Engineer: What surface does this minibinder cover on its target, a 4-vinyl reductase 4VR domain-containing protein from a Candidatus Bathyarchaeota archaeon?

Target: MRVSVEGEEPILRMTIGAFTQMLESLYRIFGSAGLSMIYVMGKERGIYEARRGFTELEGETSIMDVLKLALKRAERLGWGEMEIAELDTINGIVDIRIKKTPFSCRAPDASHCYFYRGYLSGIVSEILGEEMSCTLDKCLLKGDKECVIRIFRTR

Starting binder: SSEEEKERVYKEALREFLEKVKENGLEGLFKEKDLEIIEEYVDDEDGEETFNDMLAKMPSPELAKILKTMKRQLLIDMAAELGTPVDVN

The predicted pose of the binder on its target:
């Protein structure tokens, strides 16, 4: 099998551990402000990826369908297995069930998980067209085997 | 009061930021005026200057964005710790 790389973006390969260590250095160097830098990096990435999804679907799909497609694209890129648990556009709430993720988000102060939470909030923010935040300290557990993260409208 | 507790939490986080910038020799990455503004807010523990007042004075919009995000994350953490939703209205 020949892989065509002409016209394709080059990739850099690294382990999840290497990636998270790079992120955690911001926390080590700047403290709490470093966590906000990690979160902003993730959010900018999520916004960018959601915009690519909008371009592909132009002009036909419900917000629910766009969210589902964006999460499927994120899954294909390796960000985790995720699905929409609740969508309430009136109250500005999107609950995402995390079935698998390369990131450990168990501890509230796990600095690398700020990237992932920013990433998900960025995807949702772009698709809903609203400023959204993600809770950093809670995973809505069901049976101790999965996490439901709430992304909510902020003002 | 709740508002005083929020401002105290913000000041603690910014004091940590300033300390780590100095510990790592990174003052040169920031405008001197930005660091002075932050230090002035942190040192005004009982004053009437709010975090938002401090942000409004900052010449660096990118640093102000980072600190505004830090404030928002601190508010989310405080609300979660108390078991209350973040007020979005």
């Amino acid at each position: 099998m020949r892989v065509s790389v002409e016209g394709e973006e080059p990739i850099l390969r690294m382990t999840i551990g290497a990636f998270t260590q790079m992120l955690e250095s911001l926390y080590r160097i700047f403290g709490s402000a470093g966590l906000s830098m990690i979160y902003v990096m993730g959010k900018e990435r999520g916004i960018y990826e959601a915009r690519r999804g909008f371009t592909e679907l132009e002009g036909e799909t419900s917000i629910m369908d766009v969210l589902k497609l964006a999460l499927k694209r994120a899954e294909r890129l390796g960000w985790g297995e995720m699905e929409i648990a609740e969508l309430d556009t009136i109250n500005g709430i999107v609950d995402i069930r995390i079935k698998k993720t390369p990131f450990s988000c168990r501890a509230p102060d796990a600095s690398h998980c700020y990237f992932y939470r920013g990433y998900l909030s960025g995807i949702v923010s772009e698709i809903l067209g609203e400023e959204m935040s993600c809770t950093l300290d809670k995973c809505l557990l069901k049976g101790d085997k999965e996490c439901v993260i709430r992304i909510f409208r902020t003002r | 009061s709740s508002e005083e507790e929020k401002e105290r939490v913000y000041k603690e986080a910014l004091r940590e930021f300033l300390e780590k910038v100095k510990e790592n020799g990174l003052e040169g990455l920031f405008k001197e005026k930005d660091l002075e503004i932050i230090e002035e807010y942190v040192d005004d523990e009982d004053g009437e200057e709010t975090f938002n007042d401090m942000l409004a004075k900052m010449p660096s919009p990118e640093l102000a964005k980072i600190l505004k995000t830090m404030k928002r994350q601190l508010l989310i953490d405080m609300a979660a710790e108390l078991g209350t939703p973040v007020d979005v209205n």

Analyst: It covers a helical face of mixed hydrophobic and polar residues, plus the neighbouring strands. Binder helix 1 meets target Ile29 through Ala33, helix 4 crosses target Ser36, Tyr39 and Val40, and the tail reaches target Phe152. All complexes here are models, and the outcomes are predictions, not measurements. Each step alters the template, the best design so far.

Engineer: What does K20R do in helix 1?

Analyst: It is predicted to be harmless, and the template stays. Like lysine, arginine lies against target Ile29, Phe30 and Gly31. It adds a hydrogen bond to the backbone of target Arg28, but binder Asn24 loses its bond to target Ile29, perhaps an even trade.

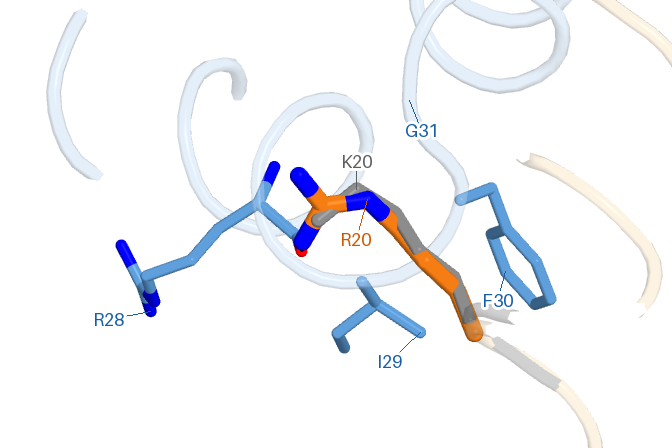
K20R, with the old side chain gray, the new one orange and target Arg28 through Gly31 blue. In every panel, a dashed line is a polar contact in that particular model; only those that persist from model to model count as bonds in the text.

Engineer: And E16R with D77N?

Analyst: This is a far poorer predicted binder, with no reliable placement. Binder Glu16 loses the carboxylate suited to hydrogen bonding with target Ser32, while Asp77 in the template only grazes target Tyr114 and Leu136. The charge reversal may matter more, but neither swap is isolated.

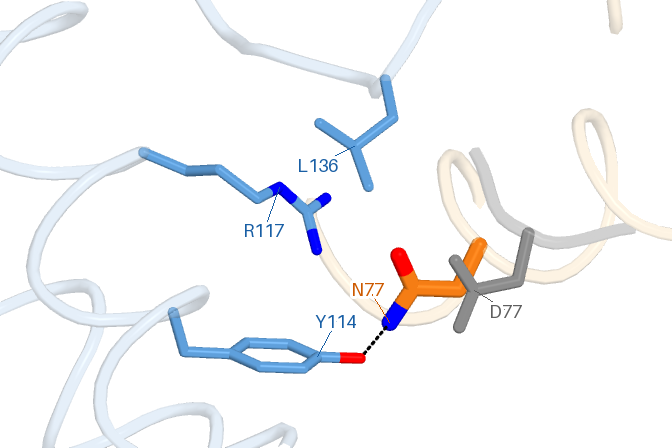
D77N beside target Tyr114, Arg117 and Leu136.

Engineer: What about E16H and K20H?

Analyst: The modelled interface deteriorates. Binder His16 gives up the bonds to target Ser32, His20 touches only target Ile29, and binder Asn24 loses its hydrogen bond. The rings may lack the reach of the flexible originals.

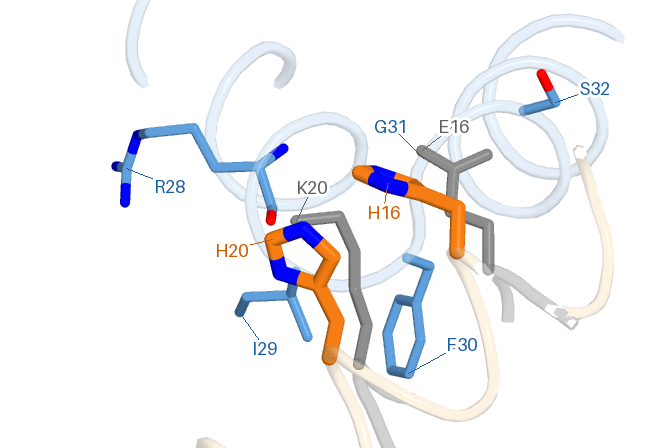
E16H and K20H near target Arg28 through Ser32.

Engineer: How does D77E fare in helix 4?

Analyst: It is predicted to be helpful and enters the template. Binder Glu77 hydrogen bonds to target Tyr114, which aspartate hardly reaches. The extra methylene plausibly brings the same charge within range.

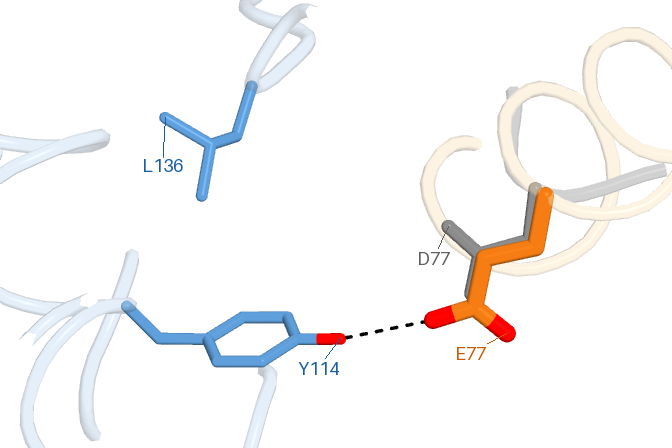
D77E with target Tyr114 and Leu136.

Engineer: What follows from I66N with Q73T?

Analyst: The design is expected to be a much weaker binder, and its position becomes uncertain. In the template, binder Ile66 rests on target Met37 and Val40, and Gln73 on target Tyr39 and Tyr114. Polar asparagine probably suits the first patch poorly, and threonine may fall short of the second.

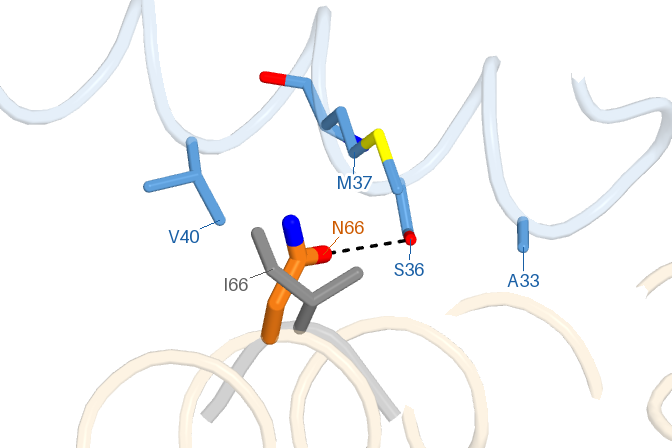
I66N among target Ser36, Met37 and Val40.

Engineer: And I66V with V86F?

Analyst: The pair is predicted to be very harmful. Binder Val66 keeps target Met37 but loses Val40 and the hydrogen bond to Ser36. In the tail, Phe86 loses valine's contact with target Phe152, and binder Glu16 also sheds contacts. Both swaps remain hydrophobic, suggesting that shape matters.

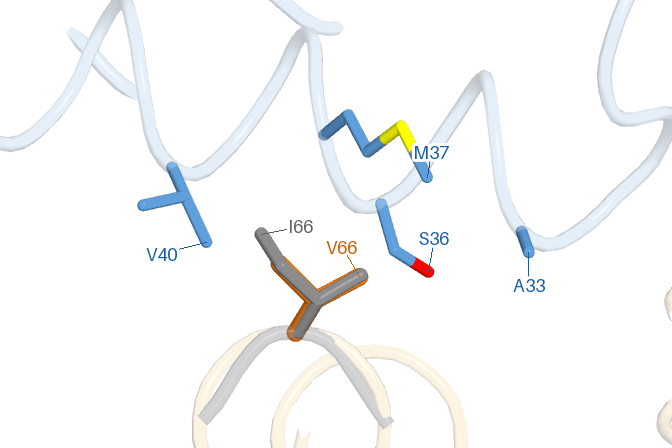
I66V facing target Ser36, Met37 and Val40.

Engineer: What does Q73Y do alone?

Analyst: It is predicted to bind more weakly. Binder Tyr73 still touches target Tyr39 and Tyr114, and adds hydrogen bonds to Tyr39 and the backbone of target Cys134. These gains leave the decline unexplained.

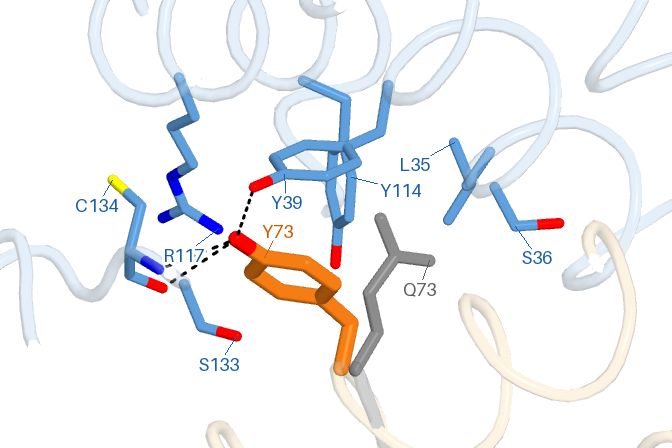
Q73Y with target Tyr39, Tyr114 and Cys134.

Engineer: How about A13G and V86S?

Analyst: That makes a far poorer predicted binder, without a dependable pose. Binder Ala13 only brushes target Ser32, but glycine may loosen helix 1, while serine removes the hydrophobic group that meets target Phe152. Either could be responsible.

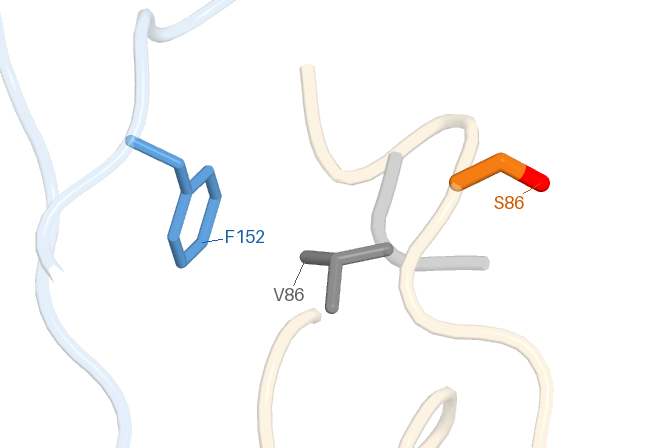
V86S beside target Phe152.

Engineer: What happens with K65S and I76V?

Analyst: The modelled interface deteriorates. Binder Ser65 cannot keep lysine's salt bridge to target Glu44, and the shorter Val76 retains target Thr135 but loses Phe152. Both losses could contribute.

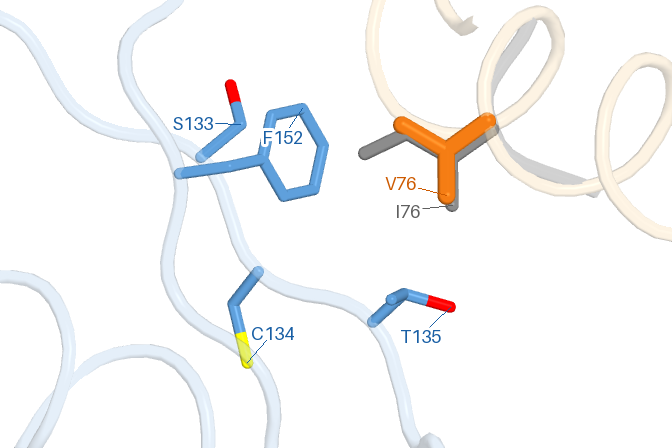
I76V near target Thr135 and Phe152.

Engineer: And A13H with V88T?

Analyst: This step is predicted to be harmless, leaving the template unchanged. Binder His13 skims target Ser32 as alanine does. Thr88 gives up valine's packing against target Phe152 and Thr154, so that packing seems dispensable here.

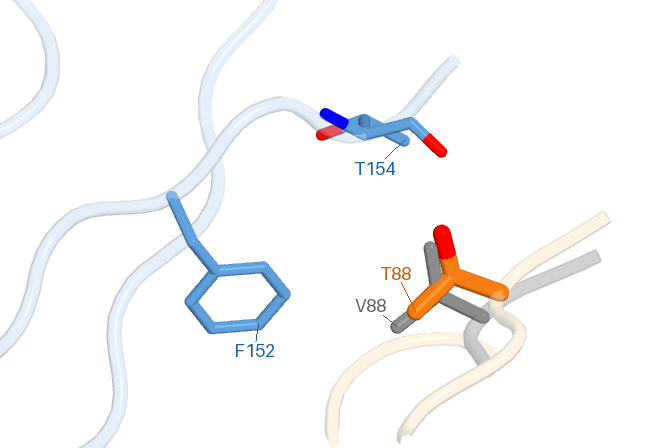
V88T with target Phe152 and Thr154.

Engineer: What about Q73L and V88F?

Analyst: The design is predicted to bind far more tightly and becomes the template. Binder Leu73 keeps target Tyr39 and Tyr114 and adds Ser36, while Phe88 covers target Phe152 and Thr154, as valine does. Better hydrophobic burial at either site may outweigh the loss of binder Glu77's bond to Tyr114, but the credit cannot be divided.

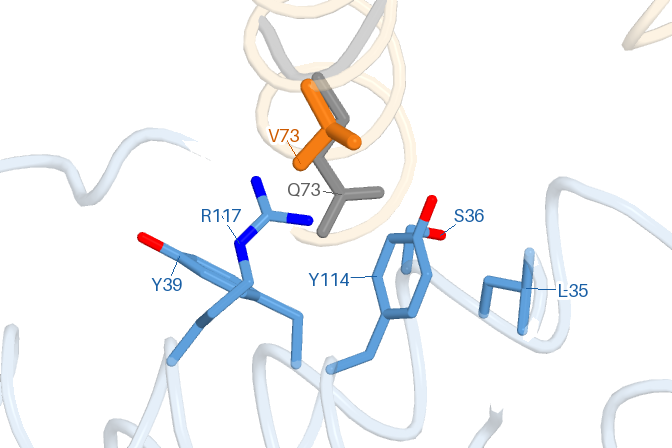
Q73V beside target Ser36, Tyr39 and Tyr114.

Engineer: How does L26Y with Q73V fare on the earlier template, the one carrying only D77E?

Analyst: That step, which precedes Q73L and V88F, is predicted to be very harmful and yields no trustworthy pose. Tyrosine may crowd the spot where binder Leu26 meets target Phe30, and valine may be too short to span target Tyr39 and Tyr114. The design with Leu73 and Phe88 is the one carried forward.

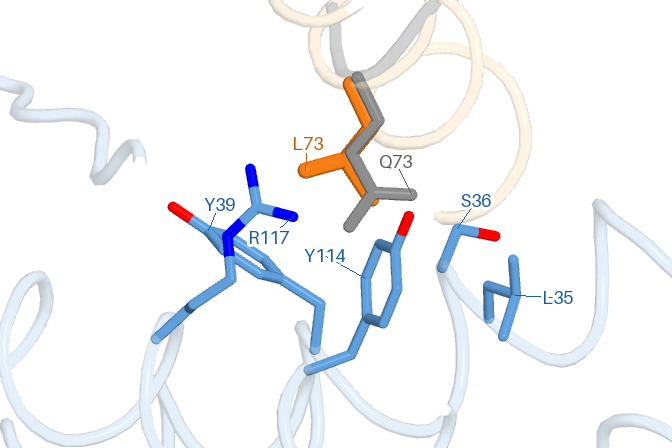
Q73L among target Ser36, Tyr39 and Tyr114.

Engineer: What do L67F and M70Q do to it?

Analyst: The modelled interface improves, and both swaps join the template. Where methionine lies against target Ser32 and Ala33, binder Gln70 hydrogen bonds to Ser32 and touches Ala33 and Ser36. Binder Phe67 just reaches target Ala33, whereas leucine has no lasting contact. Either swap could supply the gain.

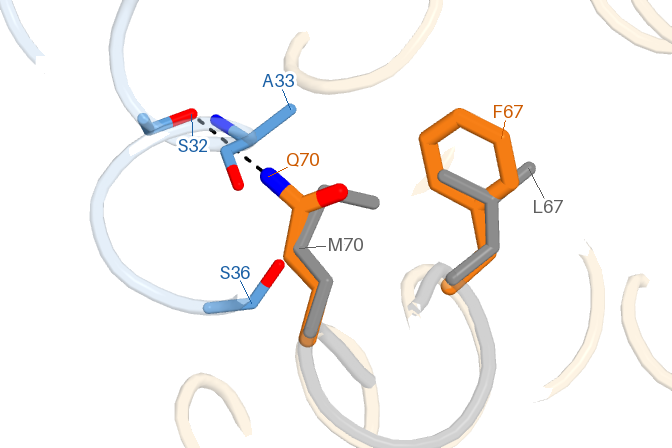
L67F and M70Q near target Ser32, Ala33 and Ser36.

Engineer: And N24F?

Analyst: It is predicted to bind about as tightly, so the template stays. Binder Phe24 trades a hydrogen bond to the backbone of target Ile29 for packing against that residue, apparently of similar value.

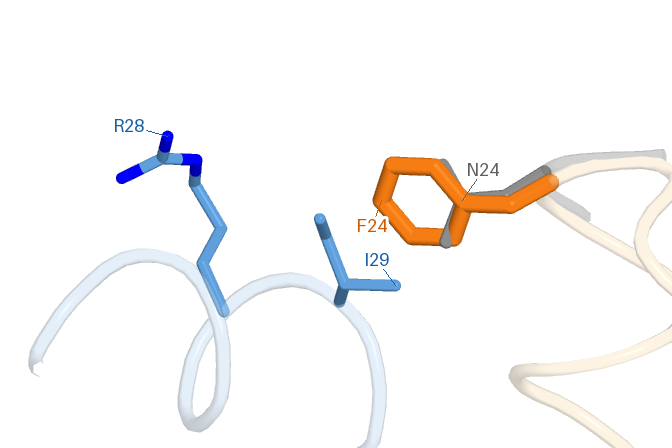
N24F beside target Arg28 and Ile29.

Engineer: What does Q70L do?

Analyst: The swap is predicted to be harmless but is not kept. Binder Leu70 touches target Ser32 without a hydrogen bond and loses Ala33 and Ser36. Glutamine's bond therefore seems unnecessary for the earlier gain.

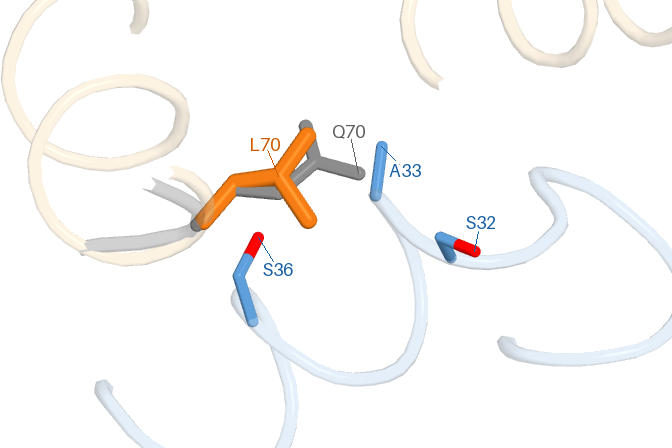
Q70L with target Ser32, Ala33 and Ser36.

Engineer: How about T69F with I76D?

Analyst: The modelled interface deteriorates sharply. Binder Phe69 exchanges target Ser36 for Lys43, and Asp76 leaves target Thr135 and Phe152 for Leu136. Binder Arg72 loses its salt bridge to target Glu131, and binder Leu73 and Val86 lose packing. Added bulk, or a charge in a hydrophobic spot, may displace helix 4.

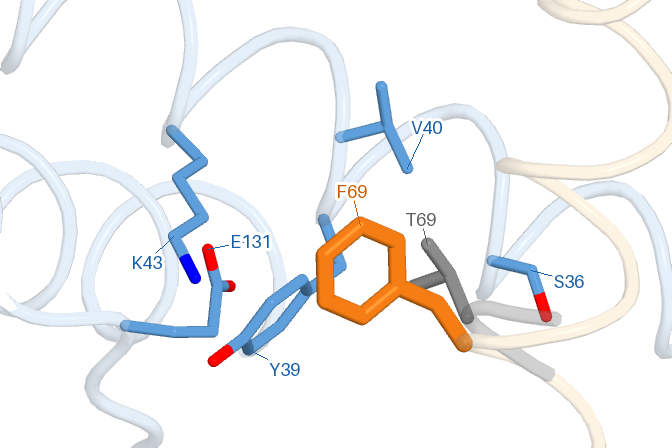
T69F among target Tyr39, Val40 and Lys43.

Engineer: And K20L with L73F?

Analyst: This is expected to be a much weaker binder. Binder Leu20 keeps only target Phe30, and Phe73 holds the target tyrosines but loses Ser36. Binder Asn24 and Ile66 lose hydrogen bonds, and binder Arg72 nears the like-charged target Lys43. The ring may fit poorly, as tyrosine might, though K20L could share the blame.

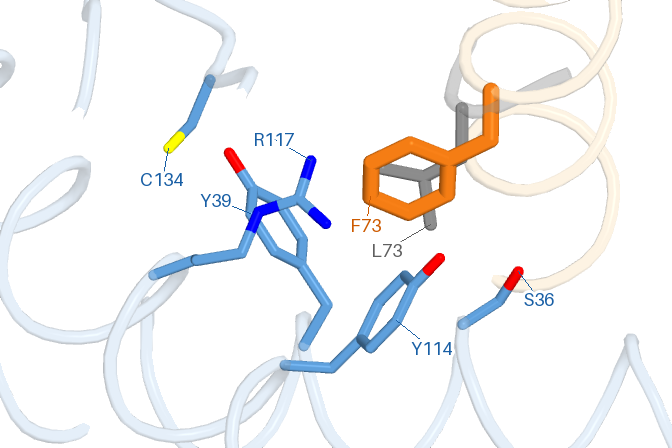
L73F near target Ser36, Tyr39 and Tyr114.

Engineer: What about L73N alone?

Analyst: It is a poorer predicted binder. Binder Asn73 hydrogen bonds to target Arg117 but abandons target Ser36, Tyr39 and Tyr114, and binder Ile66 and Thr69 also lose Ser36. The polar bond apparently cannot replace leucine's packing.

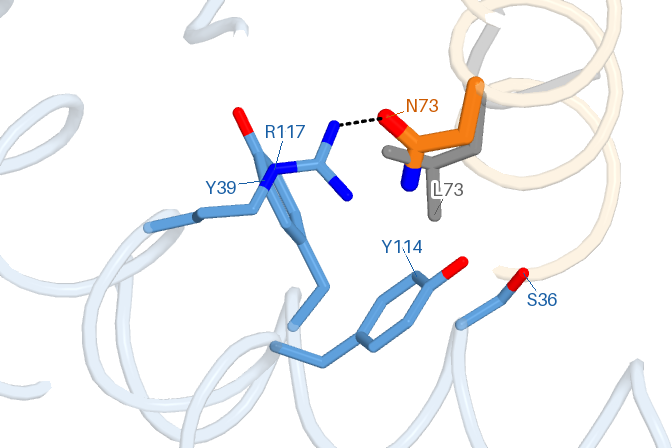
L73N with target Tyr39, Tyr114 and Arg117.

Engineer: Which design is best overall?

Analyst: The template carrying L67F, M70Q, Q73L, D77E and V88F. It is predicted to bind far more tightly than the start, with a confidently modelled interface.

Final binder: SSEEEKERVYKEALREFLEKVKENGLEGLFKEKDLEIIEEYVDDEDGEETFNDMLAKMPSPELAKIFKTQKRLLLIEMAAELGTPVDFN

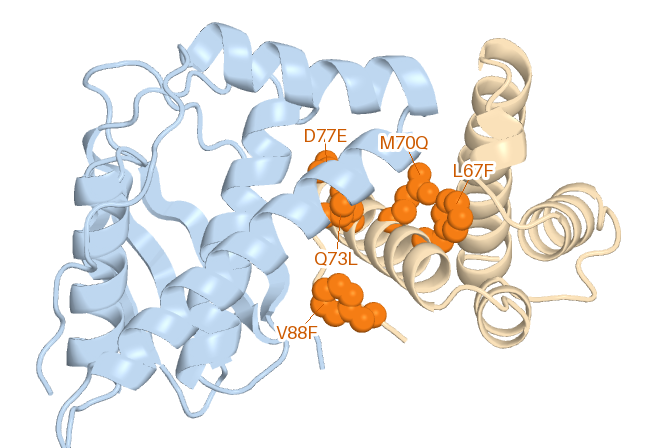
The final complex, with the target pale blue, the binder pale orange and the changed side chains as orange spheres.

Engineer: So what does this target want from a binder?

Analyst: The predictions favor aliphatic side chains along helix 4: Ile66 on target Met37 and Val40, Leu73 on target Tyr39 and Tyr114, and Ile76 on target Phe152, joined there by binder Val86 and Phe88. Binder Phe17, Val21 and Leu26 supply hydrophobic cover for target Phe30. Around these patches, the favored design pairs Glu16 with target Ser32, Lys65 with target Glu44 and Arg72 with target Glu131. Binder position 20 accepts lysine or arginine, and 24 and 70 tolerate polar or hydrophobic residues.

The predictions disfavor tyrosine or asparagine at binder position 73, despite their new hydrogen bonds. With less certainty, since the swaps come in pairs, they also argue against replacing Glu16 or Val86, shrinking Ile66 or Ile76 or making them polar, and putting a bulky ring at 69.